The target is a VRR-NUC domain containing protein from an uncultured Caudovirales phage, and the sequence used here may be just one domain of it. The site is formed mainly by the N-terminal tail and the helix that follows, flanked by nearby strands, loops and a helix near the C-terminus.

Target sequence: MIPISEAAFLQQVKALAYIHGWAFHHASPTQTAKGRWLTSGAPGFPDLVMAHPERGVIMAELKTTKGKTTAAQDGWMRALAPHVECYLWRPEDLTDIERRLSQC

The binder is an antibody Fv with a heavy chain (HC) and a light chain (LC), each numbered sequentially.

Starting design: VH: EVKLEESGGGLVQPGGSMKLSCVASGFDDDDVLMNWVRQSPEKGLEWVAEIDPDSPDGVTYYAESVKGRFTISSDKSKRSVYLQMNNLRAEDTGIYFCSLLILVDLYWGQGTLVTVSS VL: QAVVTQESALTTSPGETVTLTCRSSTGAIRLGHLLNWVQEKPDHLFTGLIGGAIVRLPGVPARFSGSLIGDKAALTITGAQTDDEAIYFCALQGSSGLVFGGGTKLTVL

In silico complex, binder last:
């Protein structure tokens, strides 16, 4: 199976969230006028936050099929999991993602 | 209003090189995916290359037919995407479109004609 | 590697309802495949109509609608107009990049 790019996978997840009425936030690096890249927030914090008035709040990290989490990402997931629905999503999870975003 | 304007097409001999440009405006989304797509009578619409212009490392993907010969790149400060085409072949002849996926919407430019002929 | 298949041609009349279909060789088309419907008019003028299989793009007339029917995606034009005569492509996110159908030429007589 040829893996989809992480950027294309992000577009799939974002589109599903939009279609099913979720507020969607994606933290990405920004580039200053001088060309320097800035990353805000704590290392490893989940890149995606989604919220729906009736379906809940989800935090998620996206990876390619073979992408690995960092120790910082694992630490955040452990700290958040007792309190908020958290996922590590990969392209093969797309059917499950669609199901979750369409349900309460 | 989203606007995409391609330029840089023309006539080139086989084995030659050409660089296409696309200027994109009318959006402020950060999660966009830029593509080059070409159209020919023989193959219809064919995806060529993809870039995420908002990534520091600029992850790129290519159709197998152009891999190793074409390079997609971007310059976010100029709101521009480029396609460097090297070692051109007759089968690369076609109209080249810049396309932009924002959320669910696929936007298109007007196209620029590339003719590879002796 | 996916092959996207569309009707090669369809004919309709002004005021009629016509449905174009799009099928993928890899299986059923789902919302997450980000299927798009795109209209081509002369000369090579491409306009997006539907995204995410079901969402009408801004400024697209309400007579255009997208749906998923069984394993296929469908574009329905309710009350076709003469200026709807065009070639209609579907596109979806493949394993690496976009995959396009061959296009359906719609004639409105």
């Amino acid at each position: 199976m040829i893996p989809i790019s992480e950027a294309a996978f992000l577009q799939q997840v974002k589109a599903l969230a939009y279609i099913h009425g979720w507020a969607f936030h994606h933290a990405s690096p920004t580039q200053t006028a001088k060309g320097r890249w800035l990353t805000s927030g704590a290392p490893g914090f989940p890149d995606l936050v989604m919220a729906h008035p009736e379906r809940g709040v989800i935090m998620a990290e996206l990876k390619t099929t073979k992408g690995k989490t960092t120790a910082a990402q694992d630490g955040w997931m452990r700290a958040l999991a007792p309190h908020v629905e958290c996922y590590l999503w990969r392209p093969e999870d797309l059917t499950d993602i669609e199901r979750r975003l369409s349900q309460c | 209003e989203v606007k995409l304007e391609e330029s840089g097409g023309g006539l080139v001999q086989p084995g030659g090189s050409m660089k296409l440009s696309c200027v994109a405006s009318g959006f402020d989304d950060d999660d966009v995916l830029m593509n080059w797509v070409r159209q020919s009578p023989e193959k219809g619409l064919e995806w060529v290359a993809e870039i995420d212009p908002d990534s520091p490392d600029g992850v790129t993907y290519y159709a197998e037919s152009v891999k190793g010969r074409f390079t997609i790149s971007s310059d976010k400060s100029k709101r521009s995407v480029y396609l460097q085409m090297n070692n051109l072949r007759a089968e690369d002849t076609g109209i080249y479109f810049c396309s932009l996926l924002i959320l669910v919407d696929l936007y298109w430019g007007q196209g620029t004609l590339v003719t590879v002929s002796s | 590697q996916a092959v996207v298949t569309q009707e090669s041609a369809l004919t309709t009349s002004p005021g009629e309802t016509v449905t174009l279909t799009c099928r993928s060789s890899t299986g059923a088309i789902r919302l997450g495949h980000l299927l798009n419907w795109v209209q081509e008019k002369p000369d090579h003028l491409f306009t997006g109509l539907i995204g995410g299989a079901i969402v009408r793009l801004p400024g697209v007339p309400a007579r255009f609608s997208g749906s998923l029917i069984g394993d296929k995606a469908a574009l329905t034009i309710t009350g076709a107009q003469t200026d709807d005569e065009a070639i209609y492509f579907c596109a979806l996110q493949g394993s690496s990049g976009l995959v396009f159908g061959g296009g359906t030429k719609l004639t409105v007589l």

All complexes here are modelled, and all binding outcomes are predicted from them rather than measured. Each step modifies the reference, meaning the best design so far, and is compared with it. Residues marked HC or LC are the binder's, and unmarked residues are the target's.

The first step puts phenylalanine in place of LC Leu31, a CDR1 residue that brushes Leu16, Ile19, His20 and Glu98. Predicted affinity falls below that of the reference, and leucine stays. The ring rests against Ile19 and Glu98, so closer contact alone is evidently not enough, though the contacts do not reveal the cost.

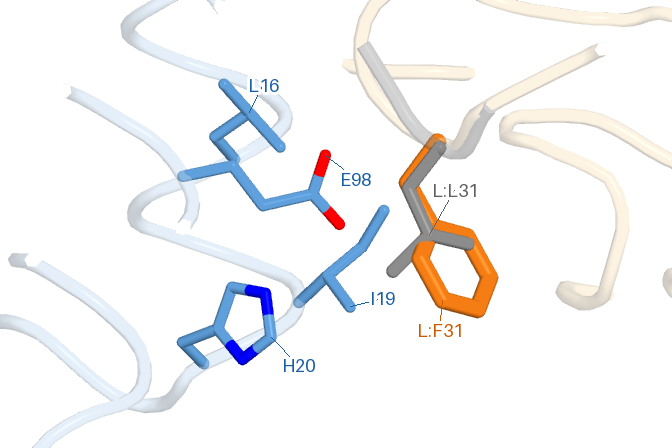
Phenylalanine in place of LC Leu31 near Leu16, Ile19, His20 and Glu98, with the old side chain gray, the new one orange and target residues blue. Dashes in these pictures mark polar contacts in a single prediction; only those that persist from model to model count as bonds in the text.

Next comes tyrosine in place of LC His33, which only grazes Gln12. The replacement probably makes no difference to binding and is set aside. Tyrosine grazes Gln12 too, suggesting that neither ring is placed to contribute much.

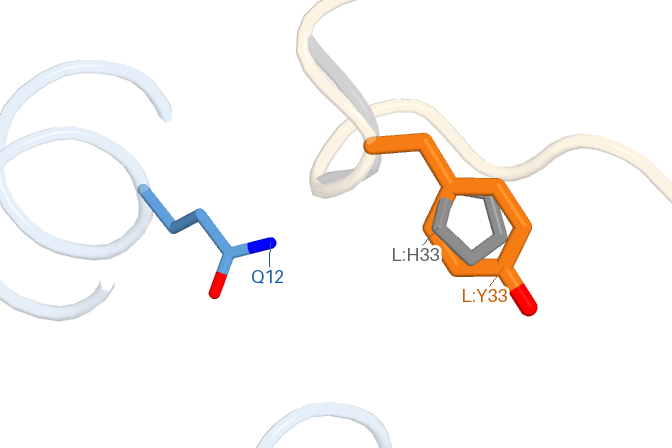
Tyrosine in place of LC His33, beside Gln12.

The following step combines histidine in place of LC Leu31, tyrosine in place of LC Ile54 and methionine in place of LC Gly94. Like the leucine, the other old residues are peripheral, with LC Ile54 just reaching Ile19 and LC Gly94 just reaching Ile4. The set is predicted to weaken affinity greatly and is discarded. The model finds no reliable bound arrangement, so there are no new contacts to interpret and no single replacement can be blamed.

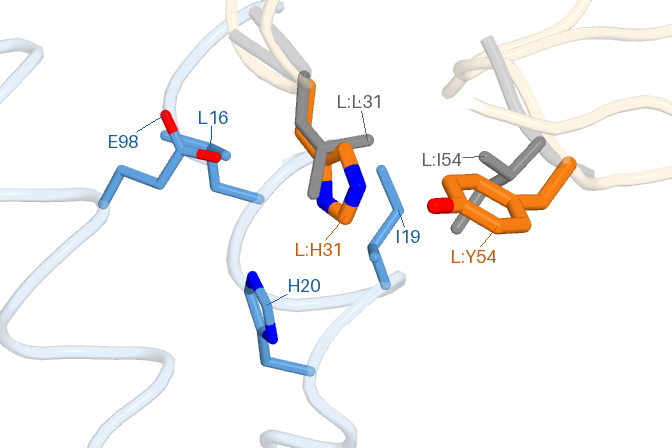
Histidine in place of LC Leu31 and tyrosine in place of LC Ile54, with Leu16, Ile19, His20 and Glu98.

Another step puts glycine in place of HC Asp31, threonine in place of HC Leu33 and threonine in place of LC Gly94, near Ile4. The aspartate lies against Leu10, Lys14 and His26, forming a salt bridge with Lys14, a hydrogen bond to His26 and a backbone hydrogen bond to Gln11. The leucine covers Ala8 and Gln11.

After these replacements, predicted binding is reduced, and the reference stands. HC Gly31 skims Ala7 and Gln11, HC Thr33 skims Ala7, and LC Thr94 makes no lasting contact. Packing also shifts elsewhere, with HC CDR3 losing some of its hold on Gln11 and Ala15. Removing a charge pair and a hydrophobic cover from the helix plausibly explains the decline, although the effects cannot be separated.

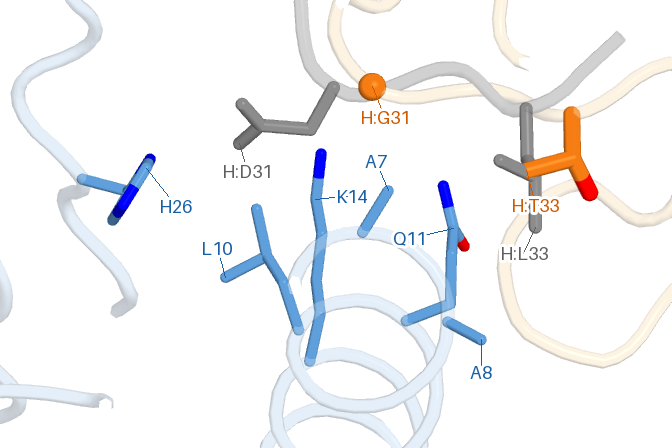
Glycine in place of HC Asp31 and threonine in place of HC Leu33, with Ala7, Ala8, Leu10, Gln11, Lys14 and His26.

In LC CDR3, tyrosine is tried in place of LC Gln93, which sits against Ala8. Predicted affinity improves, and this design becomes the reference. Tyrosine keeps the Ala8 contact and adds a hydrogen bond to Gln12 involving the backbone. Alanine's small side chain leaves room on a helix face, and a ring that can cover it while offering a polar group probably suits the spot.

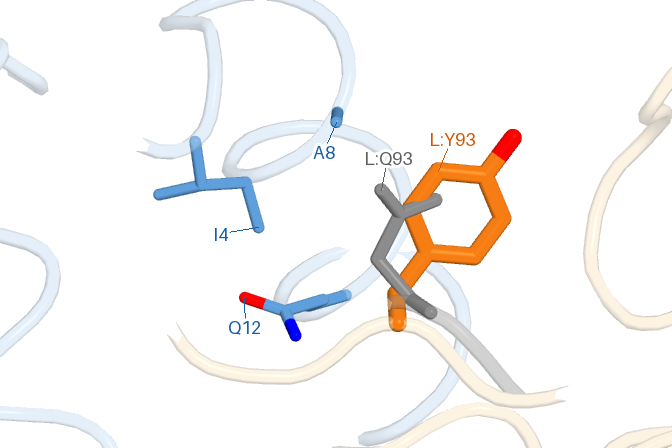
Tyrosine in place of LC Gln93, with Ile4, Ala8 and Gln12.

The next step puts glutamate in place of LC Leu31, which now lies against Ile19. The probable result is impaired binding, so leucine remains. Glutamate hydrogen-bonds to His20, but gives up the packing against Ile19 and brings its negative charge close to Glu98. Repulsion and lost hydrophobic contact likely outweigh the new bond.

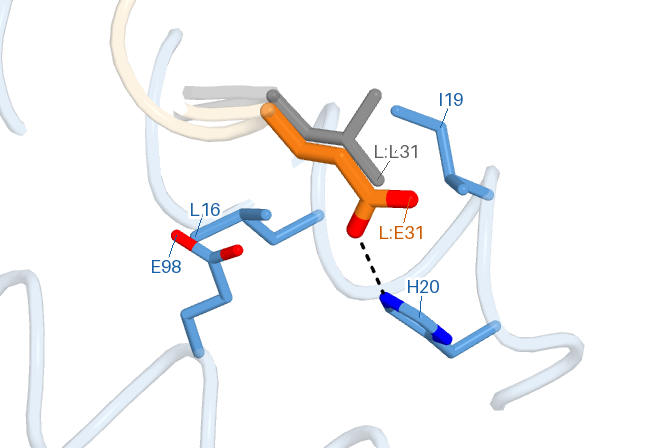
Glutamate in place of LC Leu31, with Leu16, Ile19, His20 and Glu98.

Asparagine in place of HC Asp54 is then combined with phenylalanine in place of LC Leu57 and glutamine in place of LC Tyr93. The aspartate lightly touches Pro29 and Trp37, the leucine has no stable target contact, and the tyrosine engages Ala8 and Gln12. The combination leaves predicted affinity about as it is, and the reference keeps its tyrosine.

HC Asn54 and LC Phe57 are as marginal as their predecessors, while LC Gln93 meets Ile4 and Ala8 without bonding to Gln12. Elsewhere, HC Asp29 gains a salt bridge with Lys14 and HC Leu103 a backbone hydrogen bond to Gln11. These gains may offset the loss of tyrosine, whose advantage could depend on its surroundings.

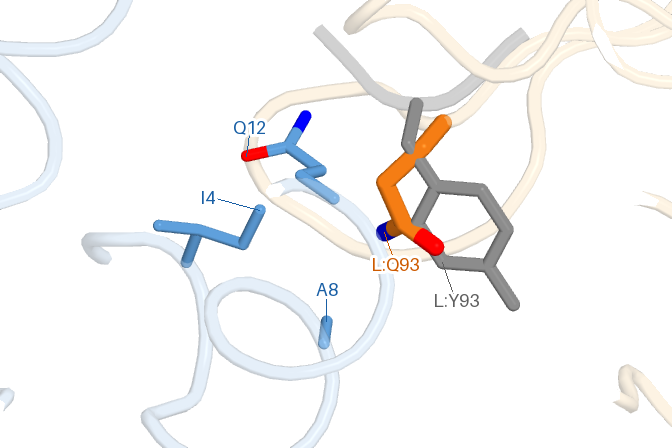
Glutamine in place of LC Tyr93, with Ile4, Ala8 and Gln12.

A further step puts isoleucine in place of HC Leu33, alanine in place of HC Val104 and asparagine in place of LC Ser95. The leucine covers Ala8 and Gln11, the valine meets Ala15, Tyr18 and Ile19, and the serine makes a backbone-to-backbone hydrogen bond with Ile4. Following these replacements, predicted binding is essentially unaltered, and none is kept.

HC Ile33 extends its packing to Ala7, whereas HC Ala104 retains little contact and LC Asn95 only brushes the tail. The HC Asp29 salt bridge and HC Leu103 hydrogen bond appear again. Gains and losses may cancel, so the result does not show that each replacement is harmless.

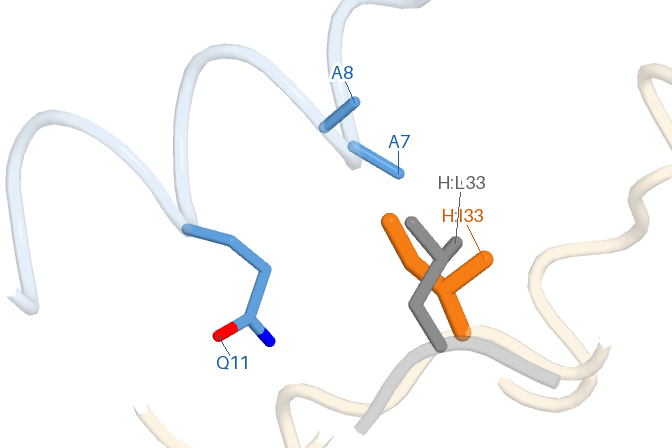
Isoleucine in place of HC Leu33, with Ala7, Ala8 and Gln11.

Leucine is next tried in place of HC Glu50, a CDR2 residue that hydrogen-bonds to Ser5. Predicted affinity drops far below that of the reference, and glutamate stays. Leucine cannot make this bond and hardly reaches Ser5. HC Asp31 also loses His26, and LC Tyr93 loses Ala8. Such widespread losses suggest that the glutamate helps seat both chains by anchoring the start of the helix.

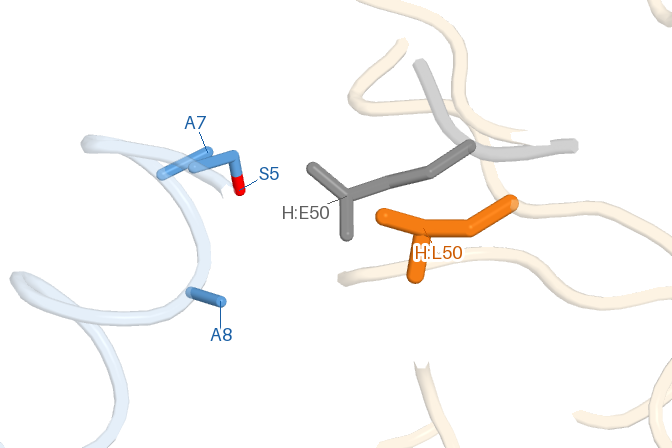
Leucine in place of HC Glu50, with Ser5, Ala7 and Ala8.

Then comes aspartate in place of LC Ser95, whose backbone bonds to that of Ile4. Binding is probably unaffected, and serine is retained. Aspartate preserves the bond, which needs no side-chain atoms. Its loss in the earlier combination containing asparagine suggests that it still depends on local geometry.

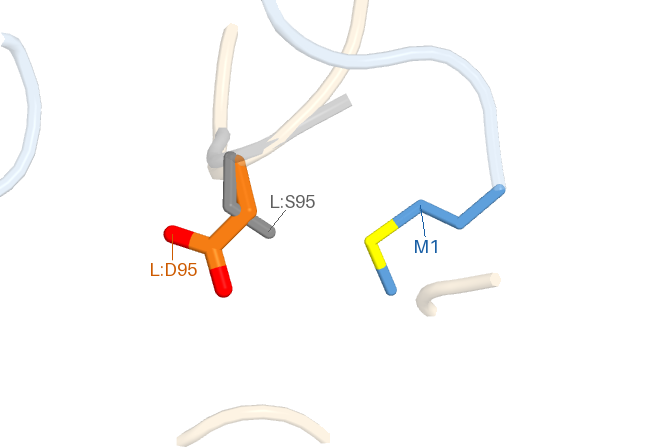
Aspartate in place of LC Ser95, shown with Met1.

The next replacement is glutamate in place of HC Pro56, which lies against Pro29 and Trp37. It leaves expected affinity much as it is and is not adopted. Glutamate still meets Trp37 but no longer packs against Pro29, so the latter contact seems to contribute little.

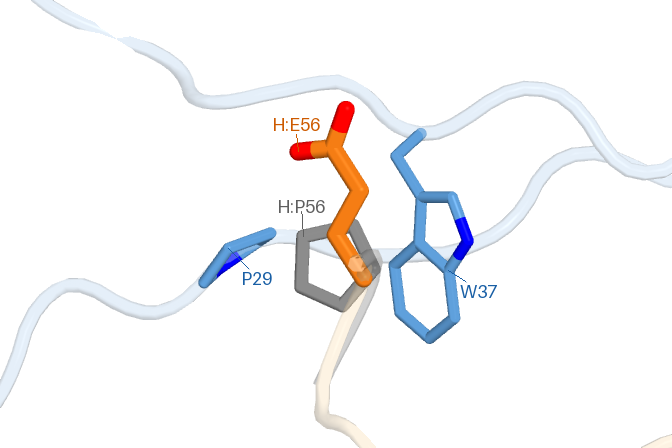
Glutamate in place of HC Pro56, with Pro29 and Trp37.

Arginine is tried in place of LC Gly97, which just reaches Ile2. With this replacement, predicted binding is about the same, and glycine stays. Arginine also only skims Ile2, while LC Gly94 gains a backbone hydrogen bond to Gln12 and HC Leu33 loses its packing against Gln11. The long, charged side chain apparently finds no partner at this edge.

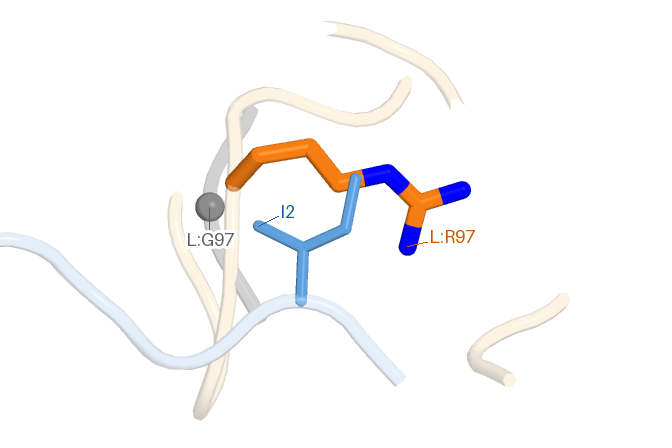
Arginine in place of LC Gly97, beside Ile2.

The following step puts alanine in place of LC Leu34, which spans Gln11, Gln12 and Ala15. Predicted affinity is diminished, so the reference is unchanged. Alanine retains only a faint contact with Ala15, and both LC Gly32 and LC Tyr93 lose their hydrogen bonds to Gln12. HC Asp31 gains a bond to Ser28 but loses packing against Lys14. The leucine's bulk probably fills space along the helix and steadies the polar contacts around it.

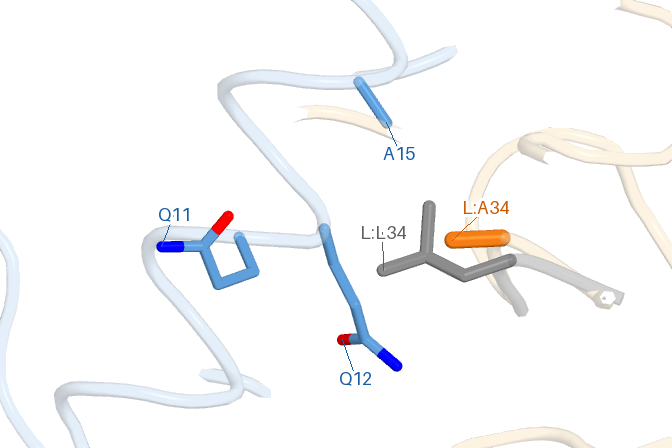
Alanine in place of LC Leu34, with Gln11, Gln12 and Ala15.

Glutamate is then put in place of HC Asp54, at the fringe of Pro29 and Trp37. The likely effect on binding is negligible, and aspartate remains. The longer acid touches the same residues just as lightly, suggesting that reach alone achieves little here. The salt bridge from HC Asp29 to Lys14 returns, again without a net predicted gain.

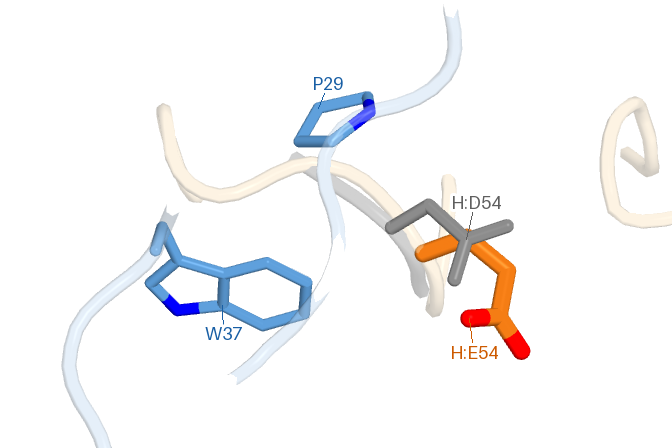
Glutamate in place of HC Asp54, with Pro29 and Trp37.

In HC CDR3, leucine is tried in place of HC Val104, which meets Ala15, Tyr18 and Ile19. The replacement improves predicted affinity and gives a new reference. Leucine contacts the same residues, while HC Leu33 loses its packing against Gln11. The contacts alone do not explain the gain, but the larger side chain may fill this hydrophobic patch more snugly.

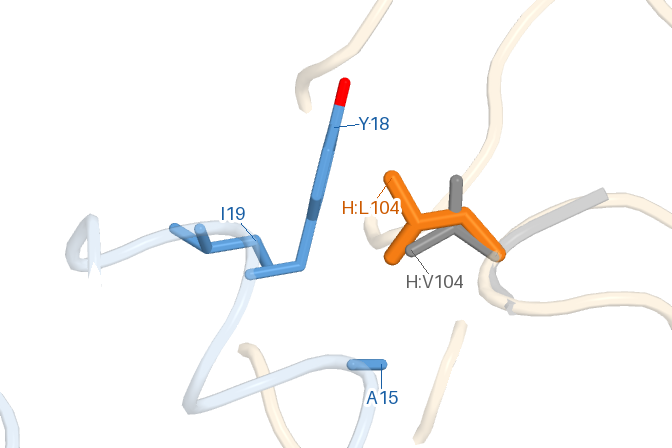
Leucine in place of HC Val104, with Ala15, Tyr18 and Ile19.

Another step combines tyrosine in place of HC Asp52, arginine in place of HC Asp54 and phenylalanine in place of LC Leu31. HC Asp52 lies against Ala7, HC Asp54 grazes Pro29 and Trp37, and LC Leu31 rests against Ile19. Following these replacements, predicted binding is enhanced, and the whole set is carried forward.

HC Tyr52 covers Leu10 as well as Ala7, HC Arg54 hydrogen-bonds to Ser28 and the backbone of His26, and LC Phe31 keeps the Ile19 contact. HC Asp29 pairs with Lys14 and HC Leu33 regains Gln11, while HC Asp31 leaves His26 and exchanges its backbone bond to Gln11 for a side-chain one. Arginine offers long-reaching hydrogen-bond donors, and tyrosine a broad packing surface. Since phenylalanine alone lowered predicted affinity earlier, the HC pair is the likelier source of the gain, but no variant isolates either member.

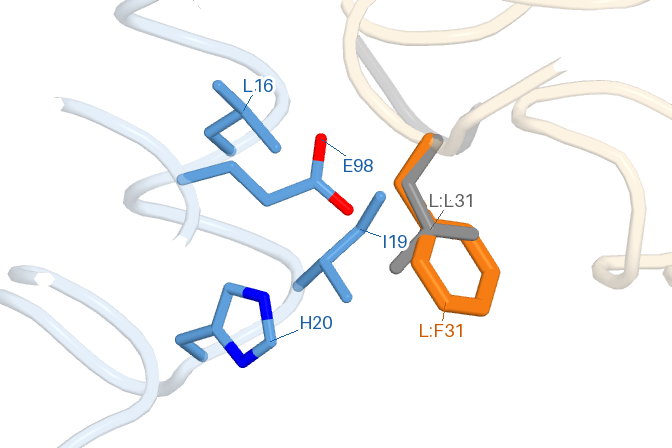
Phenylalanine in place of LC Leu31, with Leu16, Ile19, His20 and Glu98.

This design is the best overall and is predicted to bind far better than the start, with a confidently modelled interface. It carries HC Tyr52, HC Arg54, HC Leu104, LC Phe31 and LC Tyr93.

Final design: VH: EVKLEESGGGLVQPGGSMKLSCVASGFDDDDVLMNWVRQSPEKGLEWVAEIYPRSPDGVTYYAESVKGRFTISSDKSKRSVYLQMNNLRAEDTGIYFCSLLILLDLYWGQGTLVTVSS VL: QAVVTQESALTTSPGETVTLTCRSSTGAIRFGHLLNWVQEKPDHLFTGLIGGAIVRLPGVPARFSGSLIGDKAALTITGAQTDDEAIYFCALYGSSGLVFGGGTKLTVL

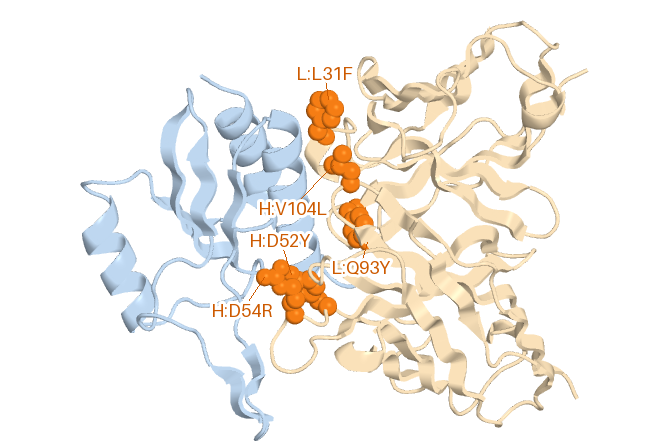
The whole final complex, with the target pale blue, the binder pale orange and side chains that differ from the start shown as orange spheres.

Against this target, the predictions favor a binder that covers the first helix with hydrophobic side chains and secures it with well-placed polar ones. The clearest preferences are glutamate at HC 50 to bond with Ser5, leucine at LC 34 across Gln11, Gln12 and Ala15, leucine at HC 104 against Ala15, Tyr18 and Ile19, and tyrosine at LC 93 over Ala8. Combined replacements give less direct support to an acid at HC 31 facing Lys14, a branched hydrophobic residue at HC 33, and tyrosine at HC 52 together with arginine at HC 54.

The predictions disfavor removing the hydrogen-bonding partner of Ser5, shrinking LC 34, or placing an acid at LC 31 beside Glu98, and phenylalanine there shows no benefit of its own. LC 33, LC 95, LC 97 and HC 56 tolerate the single replacements tried but gain nothing from them.